Minibinder variants against a Vibrionales flavodoxin

The target is flavodoxin from Vibrionales, possibly a single domain of it: MGILTVGTKRMNNEIPEIVQKKNQWLFSQLDIAYPAKESLLGRELYQSKLPSKTYQLLTQDQTPSQIDELHKVDFHKLTVLFSLNQASAYQDETERAYMLEFLSQIMLSDEHVLYIGTQNGDVAASAIVTEAEDSLLISDVVVGSGQSINAFAKQILDFWAQDHASRDKVWVEN

The starting design is a minibinder of 67 residues: GIAKLYAIQMIYMVIRRAEAKGISLQEAFDEVWDEHEDQLRKELGADAPEALKFIYKRIEEVVRERS

In silico complex, binder last:
């Protein structure tokens, strides 16, 4: 039974500009001659899910995290593992295959850093960090059952900040 | 498997290399393969002989098809 929430001030429903930066970068990965049909279908599938995404500023979260190690994706194997974890969020086999085609071709970037999180050596989470002048976006967050998105995002931010200047606004995609 | 995902990455790297340098797909393939084969072998471990053959063949097919 759902109750229509009335009178509650909505969280910022506008899509932060940094989200457009991330999506433009991601979609541009197929701006080459003759991209594979399966990759294009994966991009289309990705785009179809965008209306359901919401964005909140990262809040303090003391929830324990099950993720025990973070890895910046900086090599072939880690990109593959990132793509597999991202695709695992899709239950349909055909959708997973298209998403794998789309995500496996991502070119590494300074402004868009891919992370994976492990639990006892197994890949259990992943996300993308996008940098802008005044803000940061932690997007494309895939976590397992029982893992807090905010706790994982906080871990990523702490890890990312070891090598980067901090940002006052940190958006998290939900 | 996993070799297919490696092949996808490598194919796009070859295409991007060719466009960036204005060289043929075959020349780009030779460059990218020389740069990455040793690391791919390390990552693939015991599966490397069969997986590298699959990856190489998959890239070769794309280069032939689009050349």
């Amino acid at each position: 039974m759902g109750i229509l929430t009335v009178g509650t001030k909505r969280m910022n429903n506008e899509i932060p500009e940094i989200v457009q930066k991330k999506n433009q970068w991601l979609f541009s990965q197929l701006d080459i001659a003759y991209p594979a049909k399966e990759s294009l279908l994966g991009r289309e599938l990705y785009q179809s899910k965008l209306p359901s995404k919401t964005y909140q500023l990262l809040t303090q979260d003391q929830t324990p995290s099950q993720i025990d190690e973070l890895h910046k994706v900086d090599f072939h194997k880690l990109t593959v593992l990132f793509s597999l974890n991202q695709a695992s969020a899709y239950q349909d086999e055909t959708e997973r295959a298209y998403m794998l085609e789309f995500l496996s071709q991502i070119m590494l970037s300074d402004e868009h850093v891919l992370y994976i999180g492990t639990q006892n050596g197994d890949v259990a989470a992943s996300a993308i960090v996008t940098e802008a002048e005044d803000s940061l976006l932690i997007s494309d967050v895939v976590v397992g059952s029982g893992q807090s998105i905010n706790a994982f995002a906080k871990q990523i931010l702490d890890f990312w900040a070891q090598d980067h200047a901090s940002r006052d606004k940190v958006w998290v995609e939900n | 498997g996993i070799a297919k995902l490696y092949a996808i990455q490598m194919i796009y790297m070859v295409i991007r290399r060719a466009e960036a340098k204005g060289i043929s797909l075959q020349e780009a393939f030779d460059e990218v393969w020389d740069e990455h084969e040793d690391q791919l072998r390390k990552e693939l471990g015991a599966d490397a002989p069969e997986a590298l053959k699959f990856i190489y063949k998959r890239i070769e097919e794309v280069v032939r098809e689009r050349s």

All structures here are computed, and each outcome is judged from the predicted interface rather than measured.

The first design, p.His36Gln, is predicted to impair binding relative to the starting sequence, which serves as the template. His36, in the binder's second helix, rests against target His76 and hydrogen-bonds to it. Glutamine can also form hydrogen bonds, so the ring may be what matters, but the variant cannot be placed reliably on the target.

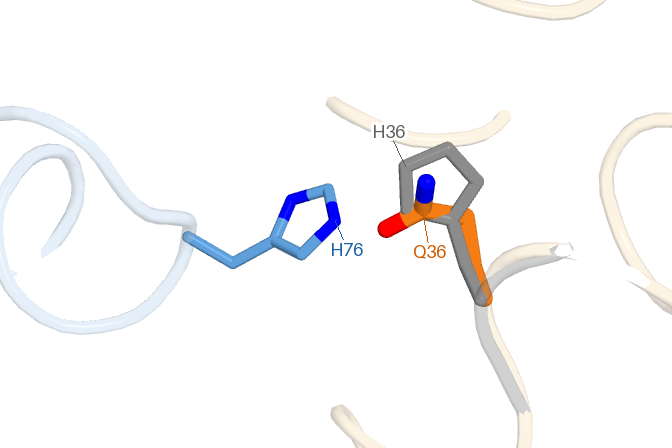
Binder p.His36Gln, overlaid on the template's pose near target His76, with the old side chain gray, the new one orange and the target blue. In every panel, a dashed line is a polar contact in that particular model; the discussion ignores those that don't recur across predictions.

With p.Arg66His, predicted binding improves greatly, and this design becomes the template. Arg66, in the binder's third helix, lies against target Tyr34 and hydrogen-bonds to its backbone. Histidine keeps only the packing, while binder Tyr12 gains contact with target Pro35. A compact polar ring may settle more easily beside this target loop, though the contacts hardly explain so large a gain.

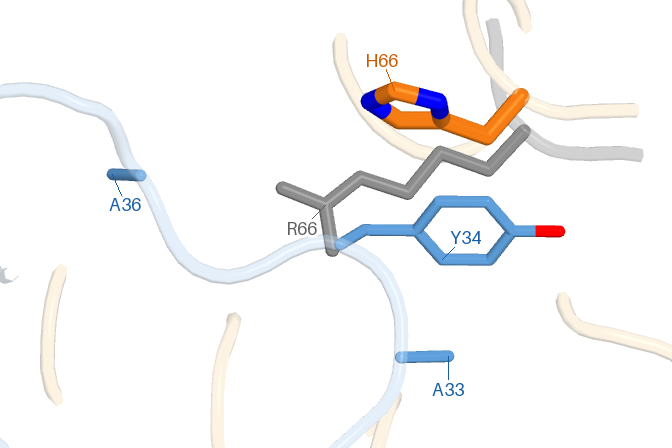
Binder p.Arg66His with target Ala33, Tyr34 and Ala36.

The mutation p.Leu5Ile is expected to impair binding. Either side chain reaches from the binder's first helix to the hydrophobic target residues Val80, Leu84 and Leu100. The differences lie at target His76, which loses a hydrogen bond and packing from binder Gln9, loses binder Met13 and gains binder Gln39. Branching close to the backbone may shift how the helix sits.

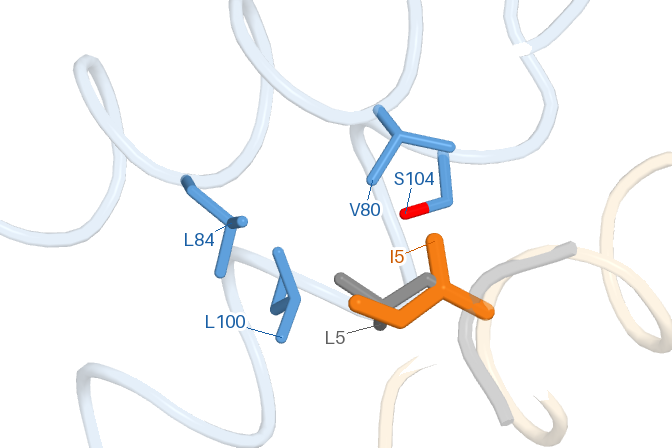
Binder p.Leu5Ile among target Val80, Leu84, Leu100 and Ser104.

For p.Gln9Ser, the prediction is severely impaired binding. Gln9, in the binder's first helix, hydrogen-bonds to the side chain and backbone of target His76 and packs against both His76 and Thr79. The variant has no dependable modelled complex, but serine is plausibly too short to span that distance.

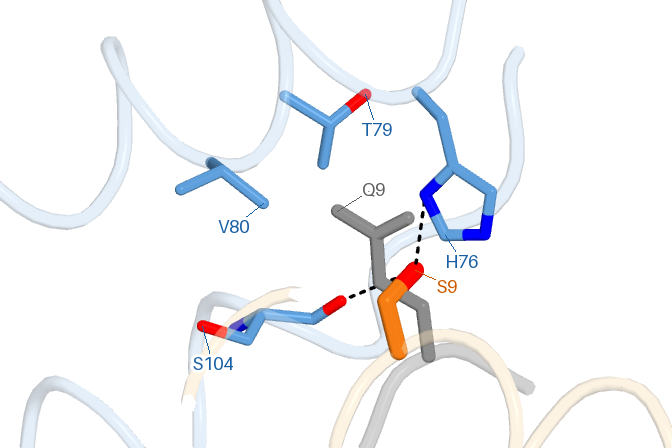
Binder p.Gln9Ser with target His76, Thr79, Val80 and Ser104.

The p.Glu43Ala design impairs modelled binding. From the binder's second helix, Glu43 lies along target Phe75, His76 and Lys77 and hydrogen-bonds to the backbone of the latter two. Alanine touches only Lys77. Elsewhere, binder Gln39 gains target His76 and binder Tyr12 loses target Pro35. The likely cost is the carboxylate, which is well suited to accepting bonds from backbone amides.

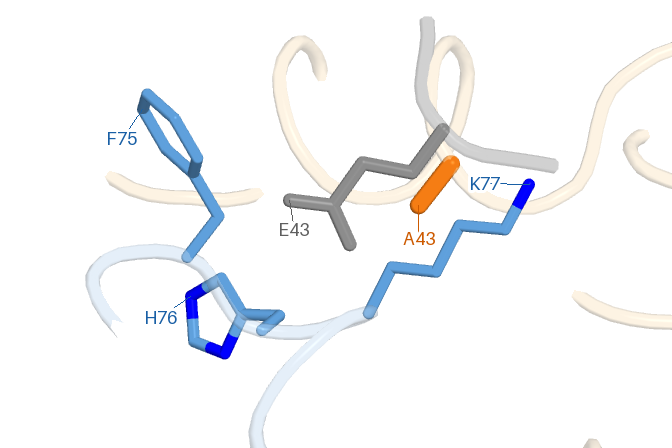
Binder p.Glu43Ala beside target Phe75, His76 and Lys77.

Introducing p.Glu19Leu is predicted to impair binding sharply. Glu19, in the binder's first helix, only grazes target Ile32 and Ala33, yet with leucine the binder's placement becomes uncertain. Such faint contacts do not explain the loss, although a nonpolar side chain may be a poor neighbor for exposed loop backbone.

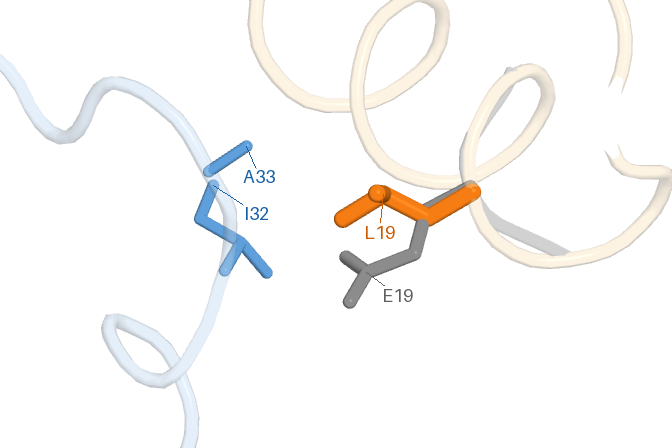
Binder p.Glu19Leu, overlaid on the template's pose near target Ile32 and Ala33.

Predicted binding is impaired by p.Glu43Leu. On the binder's second helix, leucine retains contact with target Lys77 but gives up glutamate's backbone hydrogen bonds and its packing against target Phe75 and His76. Since alanine keeps the same contact, added hydrophobic bulk appears to be no substitute for a polar tip.

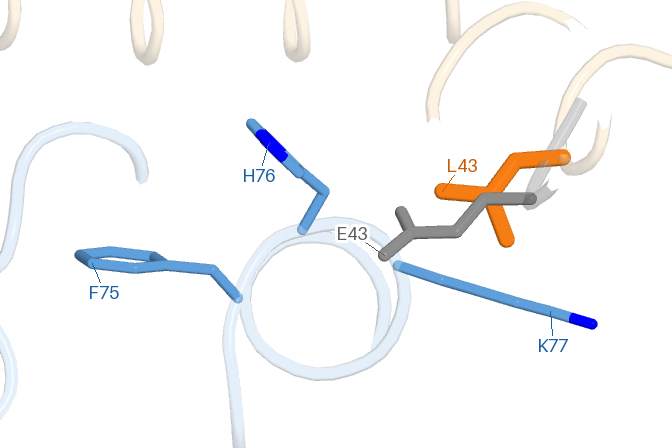
Binder p.Glu43Leu beside target Phe75, His76 and Lys77.

The p.Glu43Phe design is expected to impair binding severely. Of glutamate's target contacts, the ring preserves only packing against Lys77. In addition, binder Gln9 parts from target Thr79, and binder Leu40 from target His76. A large rigid group seems to disturb its neighbors as well as forfeiting the hydrogen bonds. The template keeps Glu43.

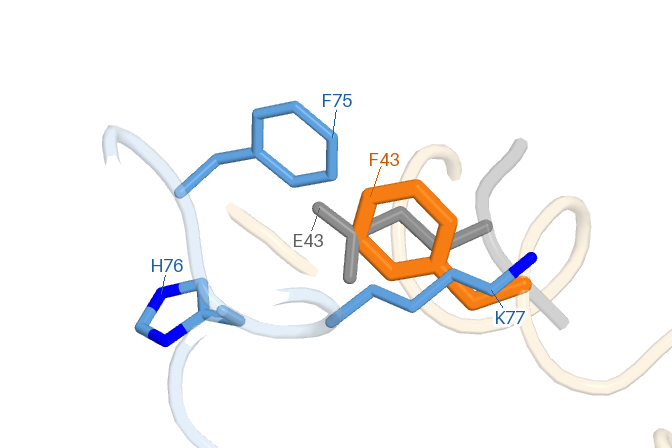
Binder p.Glu43Phe beside target Phe75, His76 and Lys77.

The mutation p.Glu19Gln is predicted to improve binding and joins His66 in the template. Where glutamate merely brushes the target loop, glutamine packs against Ile32 and hydrogen-bonds to the backbone of Ala33, although binder Glu43 loses touch with target Phe75. An amide can donate a hydrogen bond to a backbone carbonyl, which may be its advantage over both glutamate and leucine.

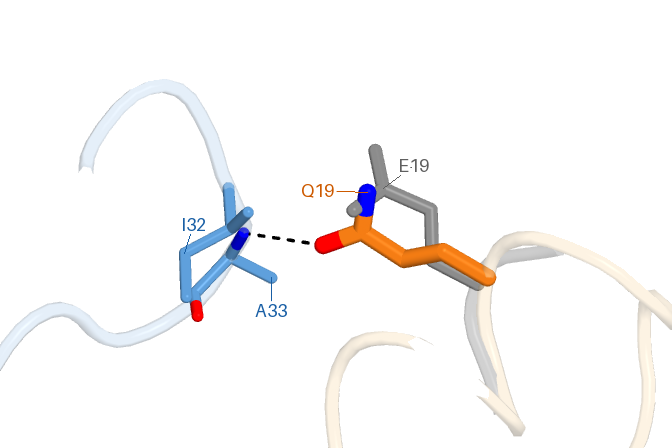
Binder p.Glu19Gln with target Ile32 and Ala33.

With p.Gln9Arg, modelled binding improves, and the template now carries Arg9, Gln19 and His66. Arginine gives up the bond to the backbone of target His76 but keeps the side-chain bond and the packing against His76 and Thr79. It also reaches target Ser104 and hydrogen-bonds to the backbones of Ser104 and Ile106. Binder Glu43 picks up a bond to the target His76 backbone, a contact that varies between models, while binder Ile8 and His36 stop packing against target Ser104 and His76, respectively. The gain probably comes from a long hydrogen-bond donor bridging separate stretches of the target.

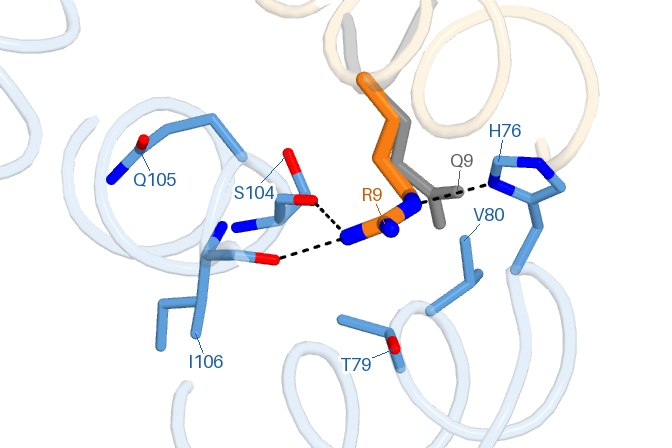
Binder p.Gln9Arg among target His76, Thr79, Ser104 and Ile106.

A large impairment of binding is predicted for p.His66Tyr. The template's histidine leans on target Tyr34 from the end of the third helix, whereas the tyrosine variant yields no trustworthy arrangement of the complex. Pairing aromatic rings is often favorable, but the larger ring may not fit here.

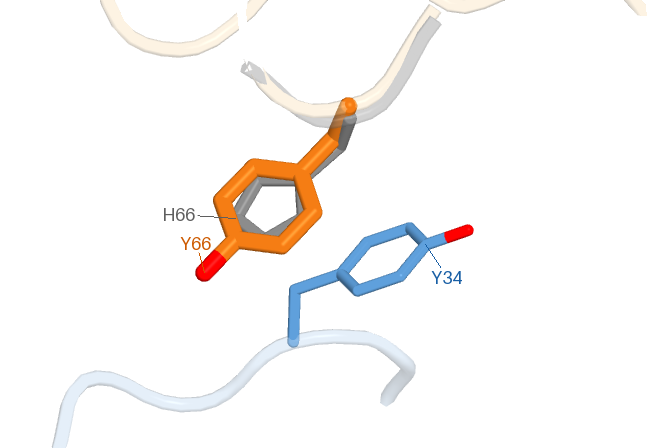
Binder p.His66Tyr, overlaid on the template's pose near target Tyr34.

The p.Ile8Val design leaves predicted binding about the same and is not carried forward. Ile8, in the binder's first helix, packs against target Glu101. The shorter valine only skims target Glu101, Ser104 and Gln105, while binder His36 regains packing with target His76. Isoleucine's extra methyl group apparently contributes little.

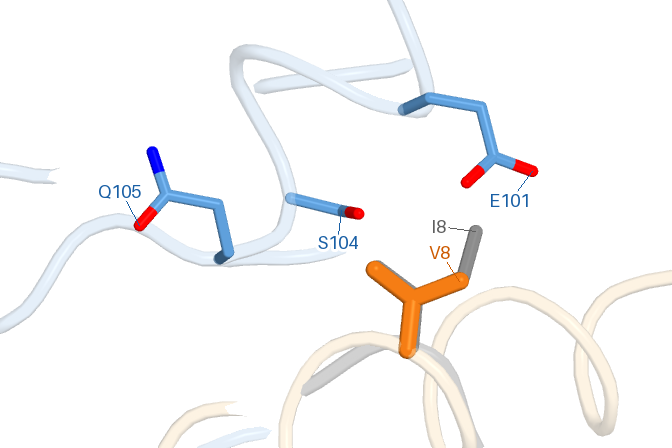
Binder p.Ile8Val with target Glu101, Ser104 and Gln105.

Computed binding is greatly impaired by p.Leu40Ala. Leu40, in the binder's second helix, presses against target His76, while alanine makes no lasting contact with the target. Binder Tyr6 loses target Val80, binder Tyr12 loses target Pro35, and binder Glu43 loses its bond to the target His76 backbone. Binder Arg16 and Gln19 gain contact with target Ile32. Such scattered changes suggest that leucine's bulk helps seat the whole binder.

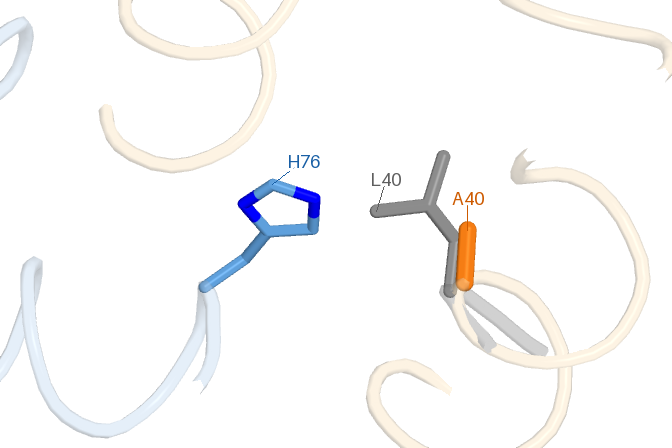
Binder p.Leu40Ala beside target His76.

The mutation p.Arg9Ser is expected to impair binding heavily. It removes the first-helix side chain that links target His76 and Thr79 to Ser104 and Ile106, and the resulting model is too uncertain for new contacts to be read. As when serine replaces glutamine here, insufficient reach is the likely cause.

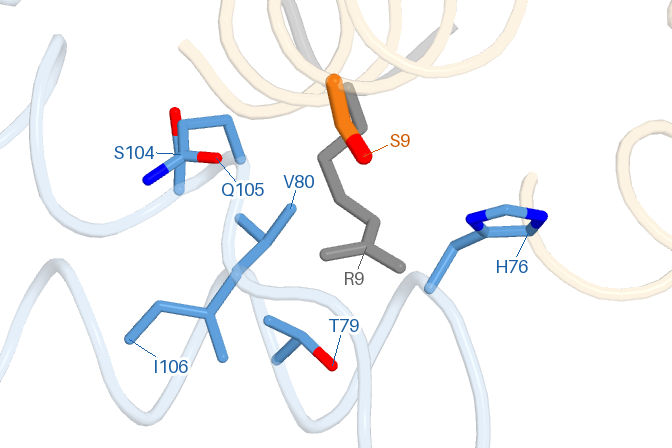
Binder p.Arg9Ser, overlaid on the template's pose near target His76, Thr79, Ser104 and Ile106.

With p.Gly1Ser, predicted binding is essentially unchanged, so the template keeps glycine. The position lies in a loop at the binder's amino terminus, where neither residue consistently touches the target. The added hydroxyl presumably has no partner to engage.

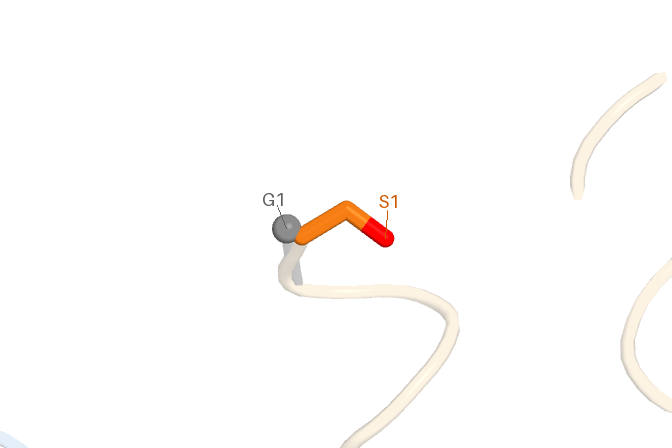
Binder p.Gly1Ser, with no target residue near enough to be drawn.

The p.His66Phe design strongly impairs modelled binding. Binder His66 rests against target Tyr34, but phenylalanine leaves the binder without a reliable position. Because tyrosine behaves similarly, its hydroxyl is unlikely to be the problem. Histidine's smaller size or its ring nitrogens may be what suits this site.

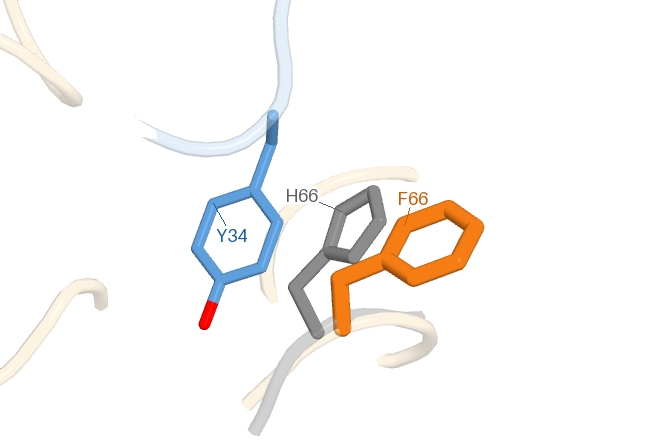
Binder p.His66Phe, overlaid on the template's pose near target Tyr34.

For p.Arg9Lys, the prediction is impaired binding. Lysine still hydrogen-bonds to target His76 and packs against His76 and Thr79, but lacks arginine's contacts with target Ser104 and Ile106. Binder Ile8 and His36 recover their packing against target Ser104 and His76, respectively, and binder Gln39 loses target Phe75. Positive charge alone therefore seems insufficient, and the reach and multiple donors of the guanidinium group probably matter.

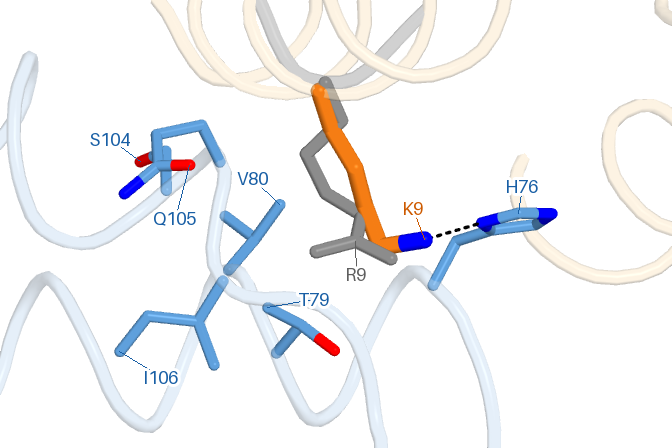
Binder p.Arg9Lys among target His76, Thr79, Ser104 and Ile106.

The mutation p.Met10Leu makes no appreciable difference to predicted binding and is not adopted. At this position in the binder's first helix, methionine and leucine each make only glancing contact with target His76. Exchanging similarly sized hydrophobic residues at the margin of the interface seems to be tolerated.

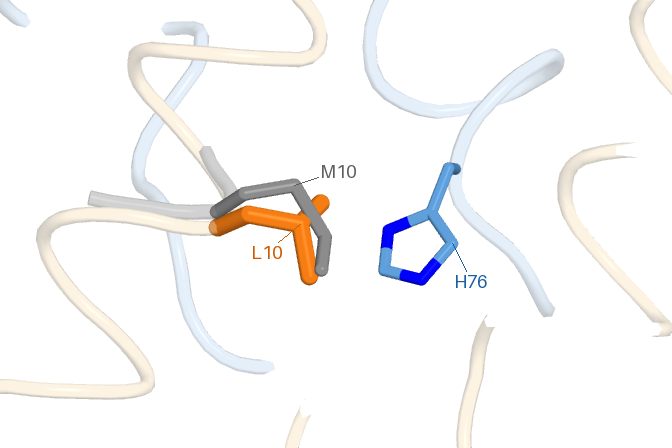
Binder p.Met10Leu beside target His76.

The best design overall is p.Gln9Arg + p.Glu19Gln + p.Arg66His, which has a confidently modelled interface and is predicted to improve binding greatly over the start: GIAKLYAIRMIYMVIRRAQAKGISLQEAFDEVWDEHEDQLRKELGADAPEALKFIYKRIEEVVREHS

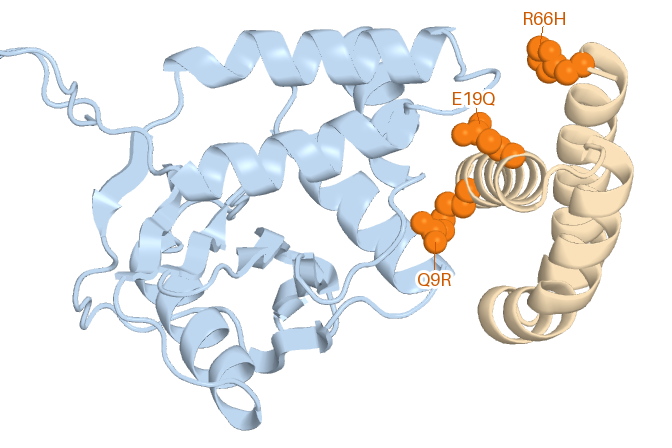
The whole final complex, with the target pale blue, the binder pale orange and the side chains of p.Gln9Arg + p.Glu19Gln + p.Arg66His as orange spheres.

The predictions favor a binder that surrounds target His76 and offers hydrogen bonds to the nearby backbone. Binder position 9 does best with arginine, which bridges to target Ser104 and Ile106. The binder's second helix supports it with histidine at 36, a bulky leucine at 40 and a hydrogen-bonding glutamate at 43. Along the target loop from Ile32 to Tyr34, the favored binder residues are an amide, glutamine, at 19 and a small polar ring, histidine, at 66. At binder position 5, leucine is preferred to isoleucine against target Val80, Leu84 and Leu100.

Other modelled contacts remain untested by mutation. Binder Lys4 forms a salt bridge with target Glu101, binder Tyr12 hydrogen-bonds to target Ala36 and Ser39, and binder Arg16 does so to target Gln29 and Gln105. Binder positions 1, 8 and 10 accept the modest changes tried, without benefit. On the binder, the predictions argue against serine or lysine at 9, leucine at 19, glutamine at 36, alanine at 40, nonpolar side chains at 43 and the larger aromatic rings at 66.